# A helical minibinder on the surface of a Lactobacillus ferritin

The binder covered a largely helical surface of the non-heme iron-containing ferritin from Lactobacillus. Aromatic rings and arginines lay toward one end of this surface, while leucines, valines and a methionine formed a nonpolar patch bordered by acidic side chains.

Target sequence: MEYPETKEKLNELVINLLHMHMIVRRHHWYMRGSQFLKFHPYLDDLMDELDDQIDGLAERLITIDGSPVATLREVVQLNKIPGEKGSWDFTNTQRLEKIISGYRYLDKLYEEALEASDKEGDYSTNDILTGFHTDLEKRLWMLTAELGQAPDIDA

Starting design, a minibinder of 78 residues: SEYAAQHADLERRFDALSTIEQVEAFLADAKAFDKELDRALMNPDLDEDLFEEAFPIIDHVYLMILAAKRLLTDLRDQ

This is the structural model for those sequences.
Amino acid sequence: MEYPETKEKLNELVINLLHMHMIVRRHHWYMRGSQFLKFHPYLDDLMDELDDQIDGLAERLITIDGSPVATLREVVQLNKIPGEKGSWDFTNTQRLEKIISGYRYLDKLYEEALEASDKEGDYSTNDILTGFHTDLEKRLWMLTAELGQAPDIDA
Amino acid sequence: SEYAAQHADLERRFDALSTIEQVEAFLADAKAFDKELDRALMNPDLDEDLFEEAFPIIDHVYLMILAAKRLLTDLRDQ
């Protein structure tokens, strides 16, 4: 099996990006109050970016003889709902903090995938991951700046 | 509810997807349903029972759409 660890990390990334999309979408539905017109479309942008990453990583999985369709069918058949409950009571600050927490986890998964692809010599996957990882870290910086926090990209 | 009936129809069709034509029709219908559910979930006047019912449905529809899009790519590359 060529690139076995890289394939495993790409599958893990795809699943967790799907989970993060669902979390962001719940905050998008429940959001109310001040700055709704500004913050609400911002969450649309996050969802679009997460979808682009899912699509790009799934396409790479096919190219290296992975099976993203079989993986996605398995997730669909399990019919698992993301564990985070929606709430009308969260402030927009609390919603951003939850999103930041999820993005920090994704950042760690990207670093693990970069390590696996480097170790296995999958240079093309490593390049794709580097691009998306850079995009995710830039987004994480923007999110923490909105809260007046420093980005803990390497935390 | 009408959401549950539409969801069950999409689930049955998803399980049977095998041709480009089937996948294209599924995607058109699933994407339209996703948009309908999204608009309904953003409506503050939506009935509370329907609101709670729609959550697991739209998540599942989203997953089915993603899987079907990849299947379509695979079928077209054959």

The binder's third helix ran along the site, and its second helix met the target around Arg25 and Trp29. Each variant was made from the working design, meaning the best design up to that point, and was compared with it. All structures and binding effects came from computation, with nothing measured experimentally.

## The middle of the third helix and its surroundings

The first variant put aspartate in place of Ile58 and valine in place of Leu63, both in the binder's third helix. Ile58 had rested against the target's Arg25 and Trp29, and Leu63 against its Leu18, Met22, Val75 and Val76. The pair was predicted to impair binding, and no reliable bound arrangement emerged. Burying a charge beside the tryptophan may have been costly, but the two effects could not be separated.

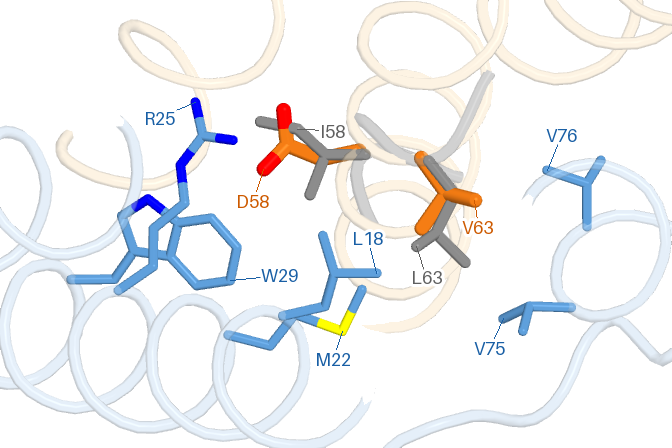
Aspartate in place of Ile58 and valine in place of Leu63, laid onto the earlier design's pose, with old side chains gray, new ones orange, and target Leu18, Met22, Arg25, Trp29, Val75 and Val76 blue. Throughout, dashed lines are the polar contacts of just the one model drawn; the text counts only contacts that most of the models share.

Next came alanine in place of His60, a third-helix residue that touched the target's Val76 and Asn79 and hydrogen-bonded to the backbone of that valine. This was predicted to be damaging. The binder's placement became uncertain, perhaps because a methyl group could supply neither the reach nor the hydrogen bond that helped seat the starting design.

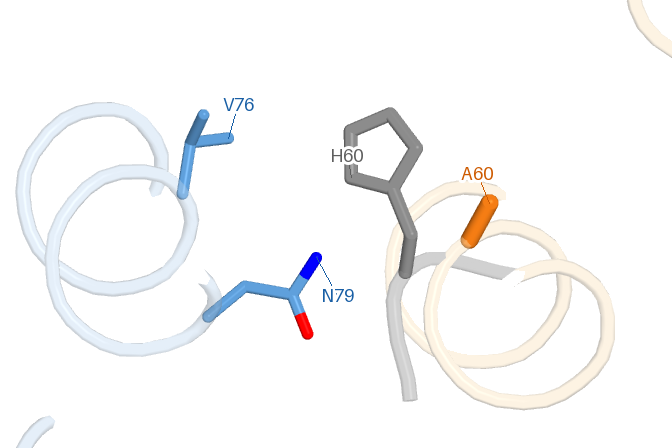
Alanine in place of His60, beside target Val76 and Asn79.

In a binder loop, tryptophan went in place of Pro44, which had no consistent contact with the target. The substitution was predicted to be tolerated, without benefit, and was not kept. The indole reached the target's Arg32, while the binder's Phe14 lost touch with target Arg73, so one peripheral contact may simply have replaced another.

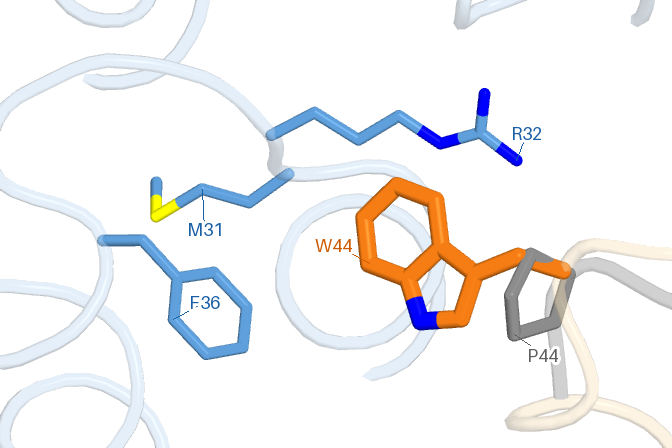
Tryptophan in place of Pro44, with target Met31, Arg32 and Phe36.

Another variant combined lysine in place of Ala28, in the second helix, with valine in place of Tyr62, in the third. Ala28 made no lasting target contact, whereas Tyr62 lay against the target's Leu18, His21 and Met22 and hydrogen-bonded to its His21 and Asp51. Binding was predicted to be impaired, and the complex could not be modelled with confidence. Loss of the tyrosine's ring and hydroxyl seemed the likelier cause, although the lysine was not tested alone.

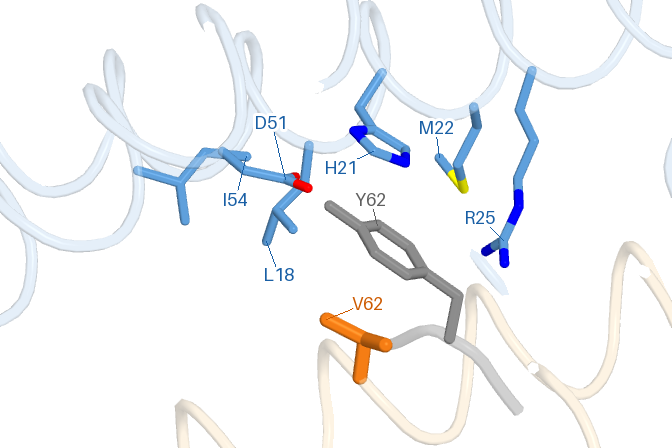
Valine in place of Tyr62, among target Leu18, His21, Met22 and Asp51.

Glutamine in place of Met42 was then paired with leucine in place of His60. From the second helix, Met42 touched the target's His28 and His40, while His60 met its Val76 and Asn79. The combination was predicted to be damaging and left no trustworthy pose. Either a more polar side chain at position 42 or the loss of hydrogen bonding at position 60 could have been responsible.

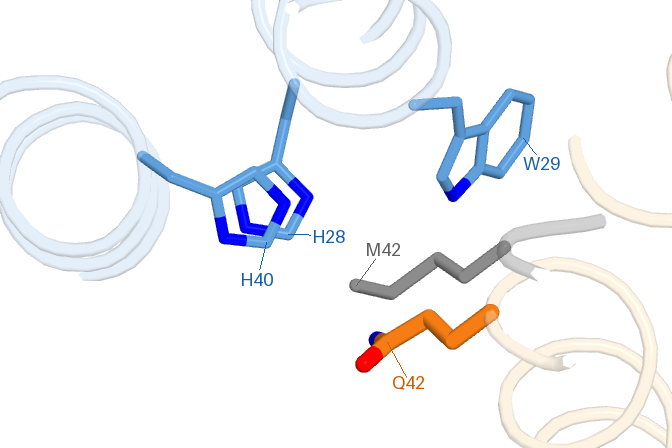
Glutamine in place of Met42, near target His28, Trp29 and His40.

## Along the length of the third helix

Near the start of the third helix, isoleucine was tried in place of Phe51, whose ring leaned on the target's Tyr30 and Trp88. The change was predicted to be neutral, so the starting design remained the working design. The isoleucine met target Trp29 and the binder shifted. Its Leu41 gained a backbone hydrogen bond to that tryptophan and its Arg70 reached target Ile62, but its Asp38, Ile58 and Tyr62 lost interactions. These gains and losses may have roughly cancelled.

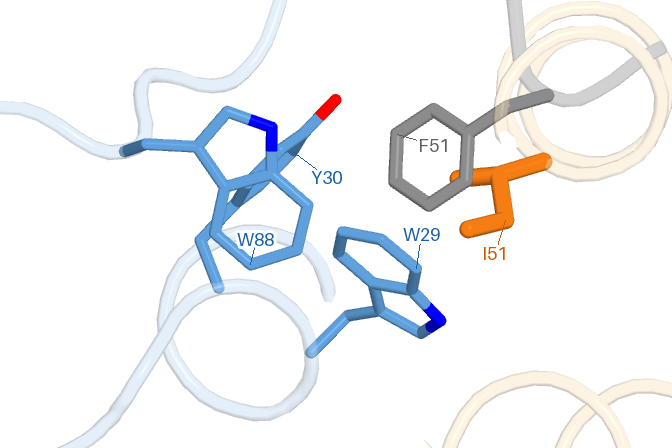
Isoleucine in place of Phe51, with target Trp29, Tyr30 and Trp88.

Farther along the helix, histidine went in place of Leu66, which sat against the target's Leu18 and Ile54. This was predicted to improve binding greatly, and the variant became the working design. Histidine kept those nonpolar contacts and added a hydrogen bond to target Asp51. The binder's Arg70 also settled against target Ile62, and its Thr73 touched and hydrogen-bonded to target Glu59. Position 66 lay where nonpolar surface met an acidic edge, and an imidazole probably suited that boundary because it offers both a flat face for packing and a nitrogen that can donate a hydrogen bond.

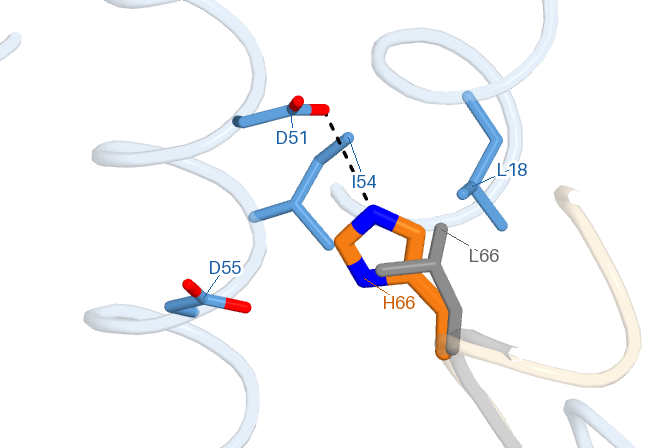
Histidine in place of Leu66, among target Leu18, Asp51, Ile54 and Asp55.

Alanine was next put in place of Leu63, which now contacted the target's Leu18, Met22 and Val75. It was predicted to be tolerated, though it was not carried forward. The alanine touched only target Val76, and the binder's Thr73 no longer packed against target Glu59. Despite its nonpolar surroundings, position 63 apparently did not need the full bulk of leucine.

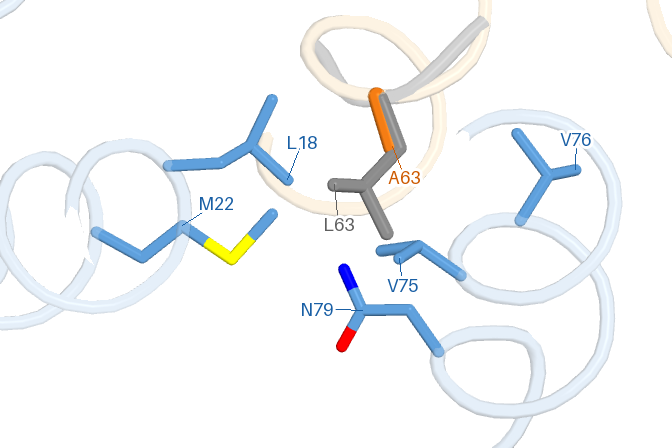
Alanine in place of Leu63, with target Leu18, Met22, Val75 and Val76.

Toward the helix's C-terminal end, glutamine went in place of Asp74, which only grazed the target's Ile62 and Val69. The substitution was predicted to be advantageous and joined His66 in the working design. Glutamine merely brushed target Val69, and the binder's His60 lost contact with target Asn79, so the contacts did not explain the gain. A neutral amide may have been easier than a carboxylate to hold near nonpolar side chains.

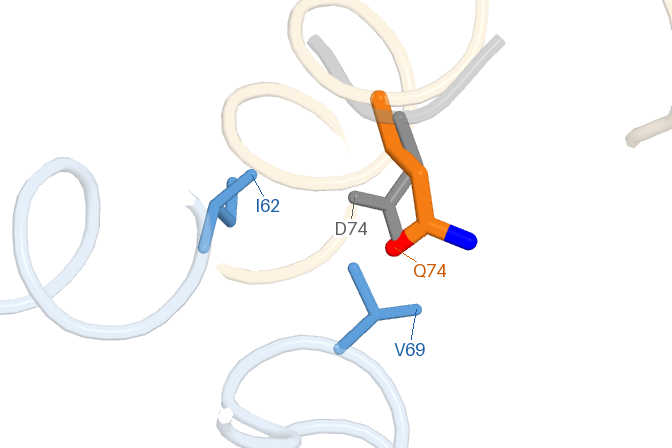
Glutamine in place of Asp74, near target Ile62 and Val69.

The neighbouring position received arginine in place of Thr73, which hydrogen-bonded to the target's Glu59 and touched both that residue and its Ile62. Binding was predicted to be essentially unchanged, and threonine stayed. Arginine preserved the packing and formed a salt bridge with the glutamate. Exposed ion pairs often yield little once lost hydration and side-chain freedom are paid for, which may have been the case here.

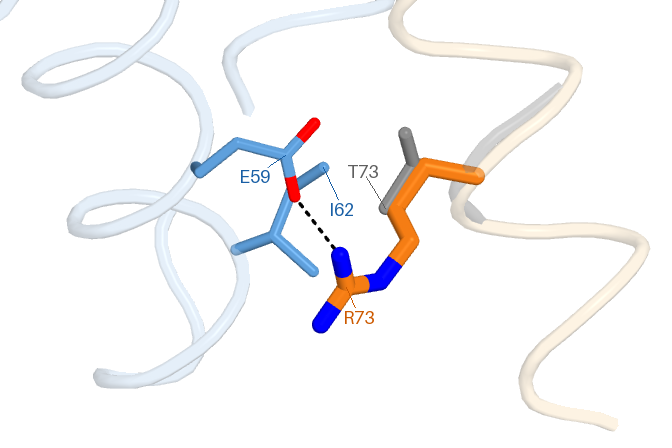
Arginine in place of Thr73, beside target Glu59 and Ile62.

## Facing the target's Leu18 and Met22

Isoleucine in place of Tyr62 was combined with asparagine in place of Thr73. The tyrosine had covered the target's Leu18, His21 and Met22 while bonding to its His21 and Asp51, and the threonine had met its Glu59 and Ile62. The variant was predicted to impair binding severely, with no dependable structure for the complex. A branched aliphatic residue could not reproduce the tyrosine's hydrogen bonds, a plausible cause, though the asparagine may have contributed.

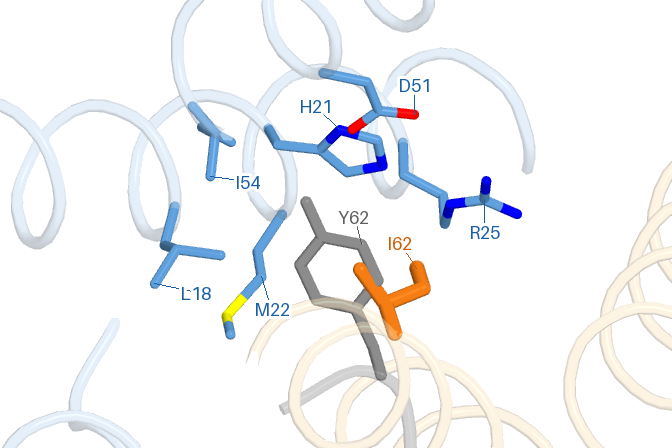
Isoleucine in place of Tyr62, with target Leu18, His21, Met22 and Asp51.

The following variant carried histidine in place of that same Tyr62, along with leucine in place of Ile58, the residue lying against the target's Arg25 and Trp29. It was predicted to be highly damaging, and how the binder would sit was unclear. Histidine is aromatic and polar but shorter than tyrosine, so it may have failed to span the same partners. An effect of the leucine could not be excluded.

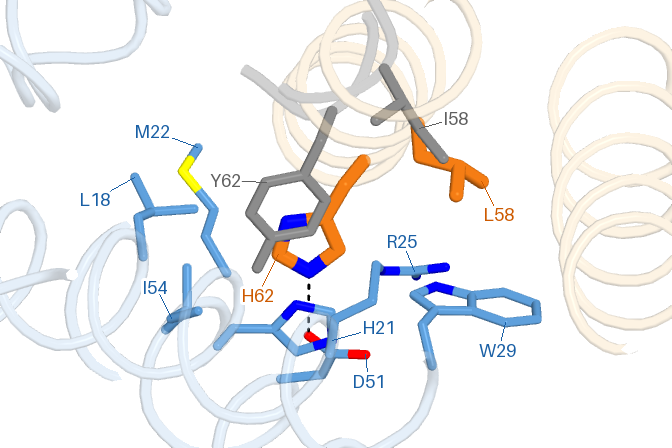
Histidine in place of Tyr62 and leucine in place of Ile58, with target Leu18, His21, Met22, Arg25, Trp29 and Asp51.

Arginine was then tried in place of Leu63, opposite the target's Leu18, Met22 and Val75. This was predicted to impair binding sharply. The arginine lay against target Leu18, Val76 and Asn79. Although hydrogen bonds appeared elsewhere, the binder's Asp59 lost its salt bridge to target Arg26, and its His60 lost the bond to the backbone of target Val76. Since alanine had been tolerated, the trouble probably came from fitting a long, charged side chain into a nonpolar patch.

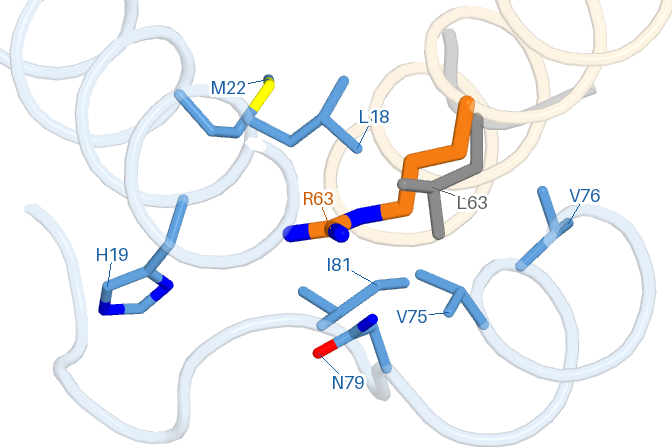
Arginine in place of Leu63, among target Leu18, Met22, Val75, Val76 and Asn79.

## The flanks of the interface

Tyrosine went in place of Phe51, which in the working design rested on the target's Tyr30. The added hydroxyl was predicted to be damaging. The new residue kept that contact, hydrogen-bonded to the same tyrosine and reached target Lys85. Elsewhere, the binder's Phe14 gained a backbone hydrogen bond to target Arg73, while its Thr73 lost the bond to target Glu59. These contacts offered no clear explanation, and the new hydrogen bonds alone would have been a misleading guide.

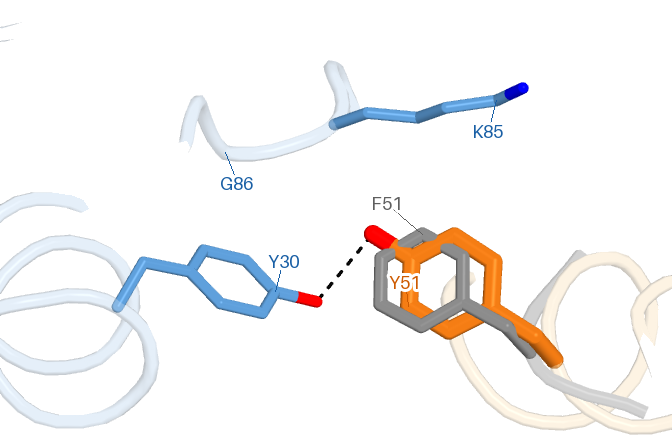
Tyrosine in place of Phe51, beside target Tyr30, Lys85 and Gly86.

Isoleucine was put in place of Met64, a third-helix residue touching the target's Val76. The substitution was predicted to impair binding greatly. Isoleucine found no stable partner, and the binder's Phe14 and His60 also lost hold of that valine, despite new contacts at its His66 and Gln74. A shorter side chain, branched close to the backbone, may have lacked the reach and flexibility with which methionine supported this flank.

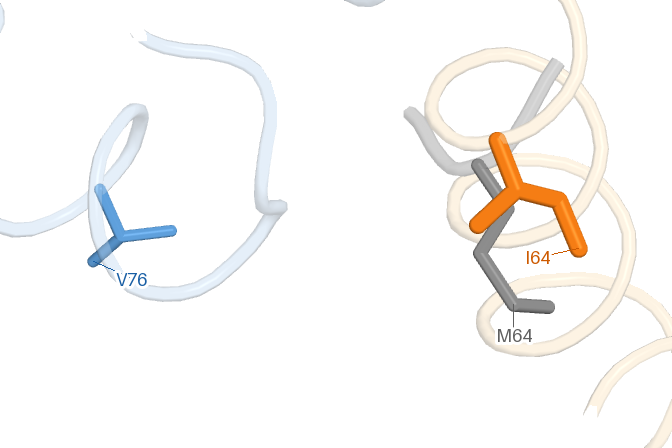
Isoleucine in place of Met64, near target Val76.

Two substitutions far apart on the third helix came next: glutamine in place of Phe55 and arginine in place of Asp77. Phe55 lay against the target's Arg26, Trp29, Glu84 and Lys85, while Asp77 scarcely reached its Ile62. Together they were predicted to improve binding, and both entered the working design. Gln55 packed against target Trp29 and Tyr30 and hydrogen-bonded to the latter, while Arg77 met target Thr63. The binder's Met42, His66 and Gln74 gained contacts with target His40, Asp55 and Ile62, respectively. Losses included the backbone bond made by binder His60 and a salt bridge from binder Glu52 to target Lys85. The helix may have seated better at both ends, but neither substitution could be credited alone.

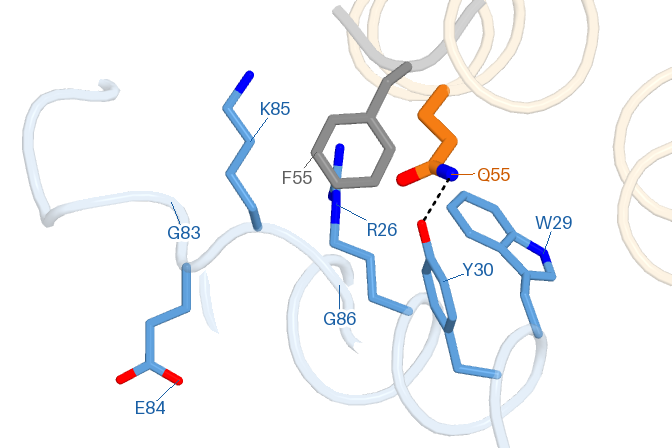
Glutamine in place of Phe55, with target Arg26, Trp29, Tyr30, Glu84 and Lys85.

## Around the target's Arg25 and Trp29

Tyrosine in place of Phe14, in the first helix, was paired with asparagine in place of Asp38, in the second. Phe14 touched the target's Leu72, and Asp38 formed a salt bridge with its Arg25 and a hydrogen bond with its Trp29. The pair was predicted to be tolerated and was not retained. Tyr14 had no persistent target contact, but Asn38 hydrogen-bonded to both of the aspartate's partners. A neutral amide may have sufficed because the binder's Asp34 still paired with the arginine.

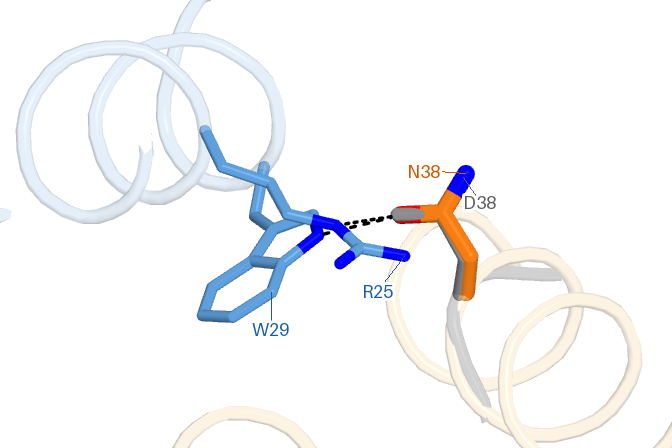
Asparagine in place of Asp38, beside target Arg25 and Trp29.

Alanine went in place of Ile58, which still lay against the target's Arg25 and Trp29. This was predicted to leave binding about the same, and isoleucine was kept. Alanine maintained contact with the tryptophan alone. Bulk here thus seemed dispensable in this design, which fitted the idea that the earlier pairs involving this position had suffered from an introduced charge or from their accompanying substitutions.

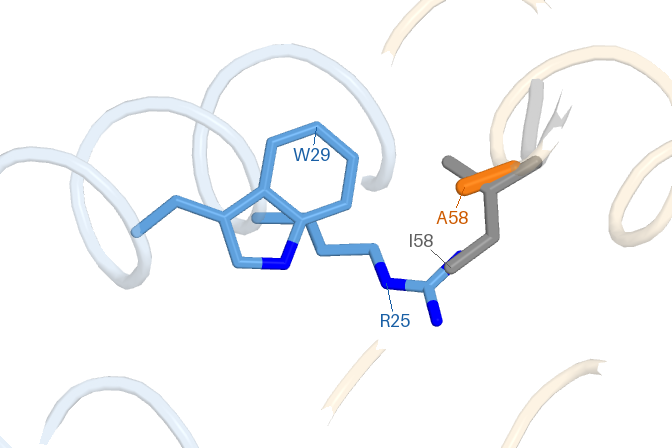
Alanine in place of Ile58, with target Arg25 and Trp29.

## The whole interface

The best design overall carried glutamine in place of Phe55, histidine in place of Leu66, glutamine in place of Asp74 and arginine in place of Asp77. Together these were predicted to improve binding greatly over the start, and the interface was modelled with confidence.

Final sequence: SEYAAQHADLERRFDALSTIEQVEAFLADAKAFDKELDRALMNPDLDEDLFEEAQPIIDHVYLMIHAAKRLLTQLRRQ

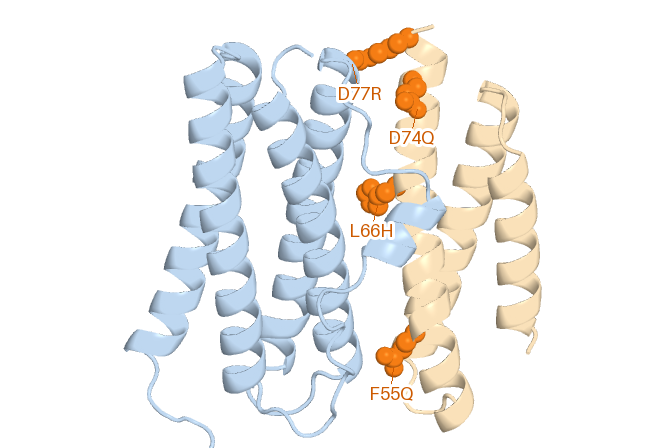
The whole final complex, with the target pale blue, the binder pale orange and the side chains that differ from the start as orange spheres.

The predictions favored an interface carried by the binder's third helix, with rings that could both pack and hydrogen-bond where the target's Leu18 adjoined its Asp51 and Asp55. Histidine at binder position 66 was the clearest case. Tyrosine at 62 also appeared important, although it was only ever replaced alongside another substitution. Toward the ends of the helix, the predictions preferred glutamine to aspartate at 74, and favored glutamine at 55 together with arginine at 77. On the second helix, the best design kept acidic residues at 34 and 38 facing target Arg25, and nonpolar ones at 41 and 42 against target Trp29.

Binder positions 58 and 63 each accepted a nonpolar side chain as small as alanine, and 51 accepted isoleucine. The predictions argued against arginine at 63, tyrosine at 51 and, less certainly, aspartate at 58. They also favored keeping histidine at 60 and methionine at 64, since variants replacing them fared worse in earlier designs, even though neither residue held a steady target contact in the final complex.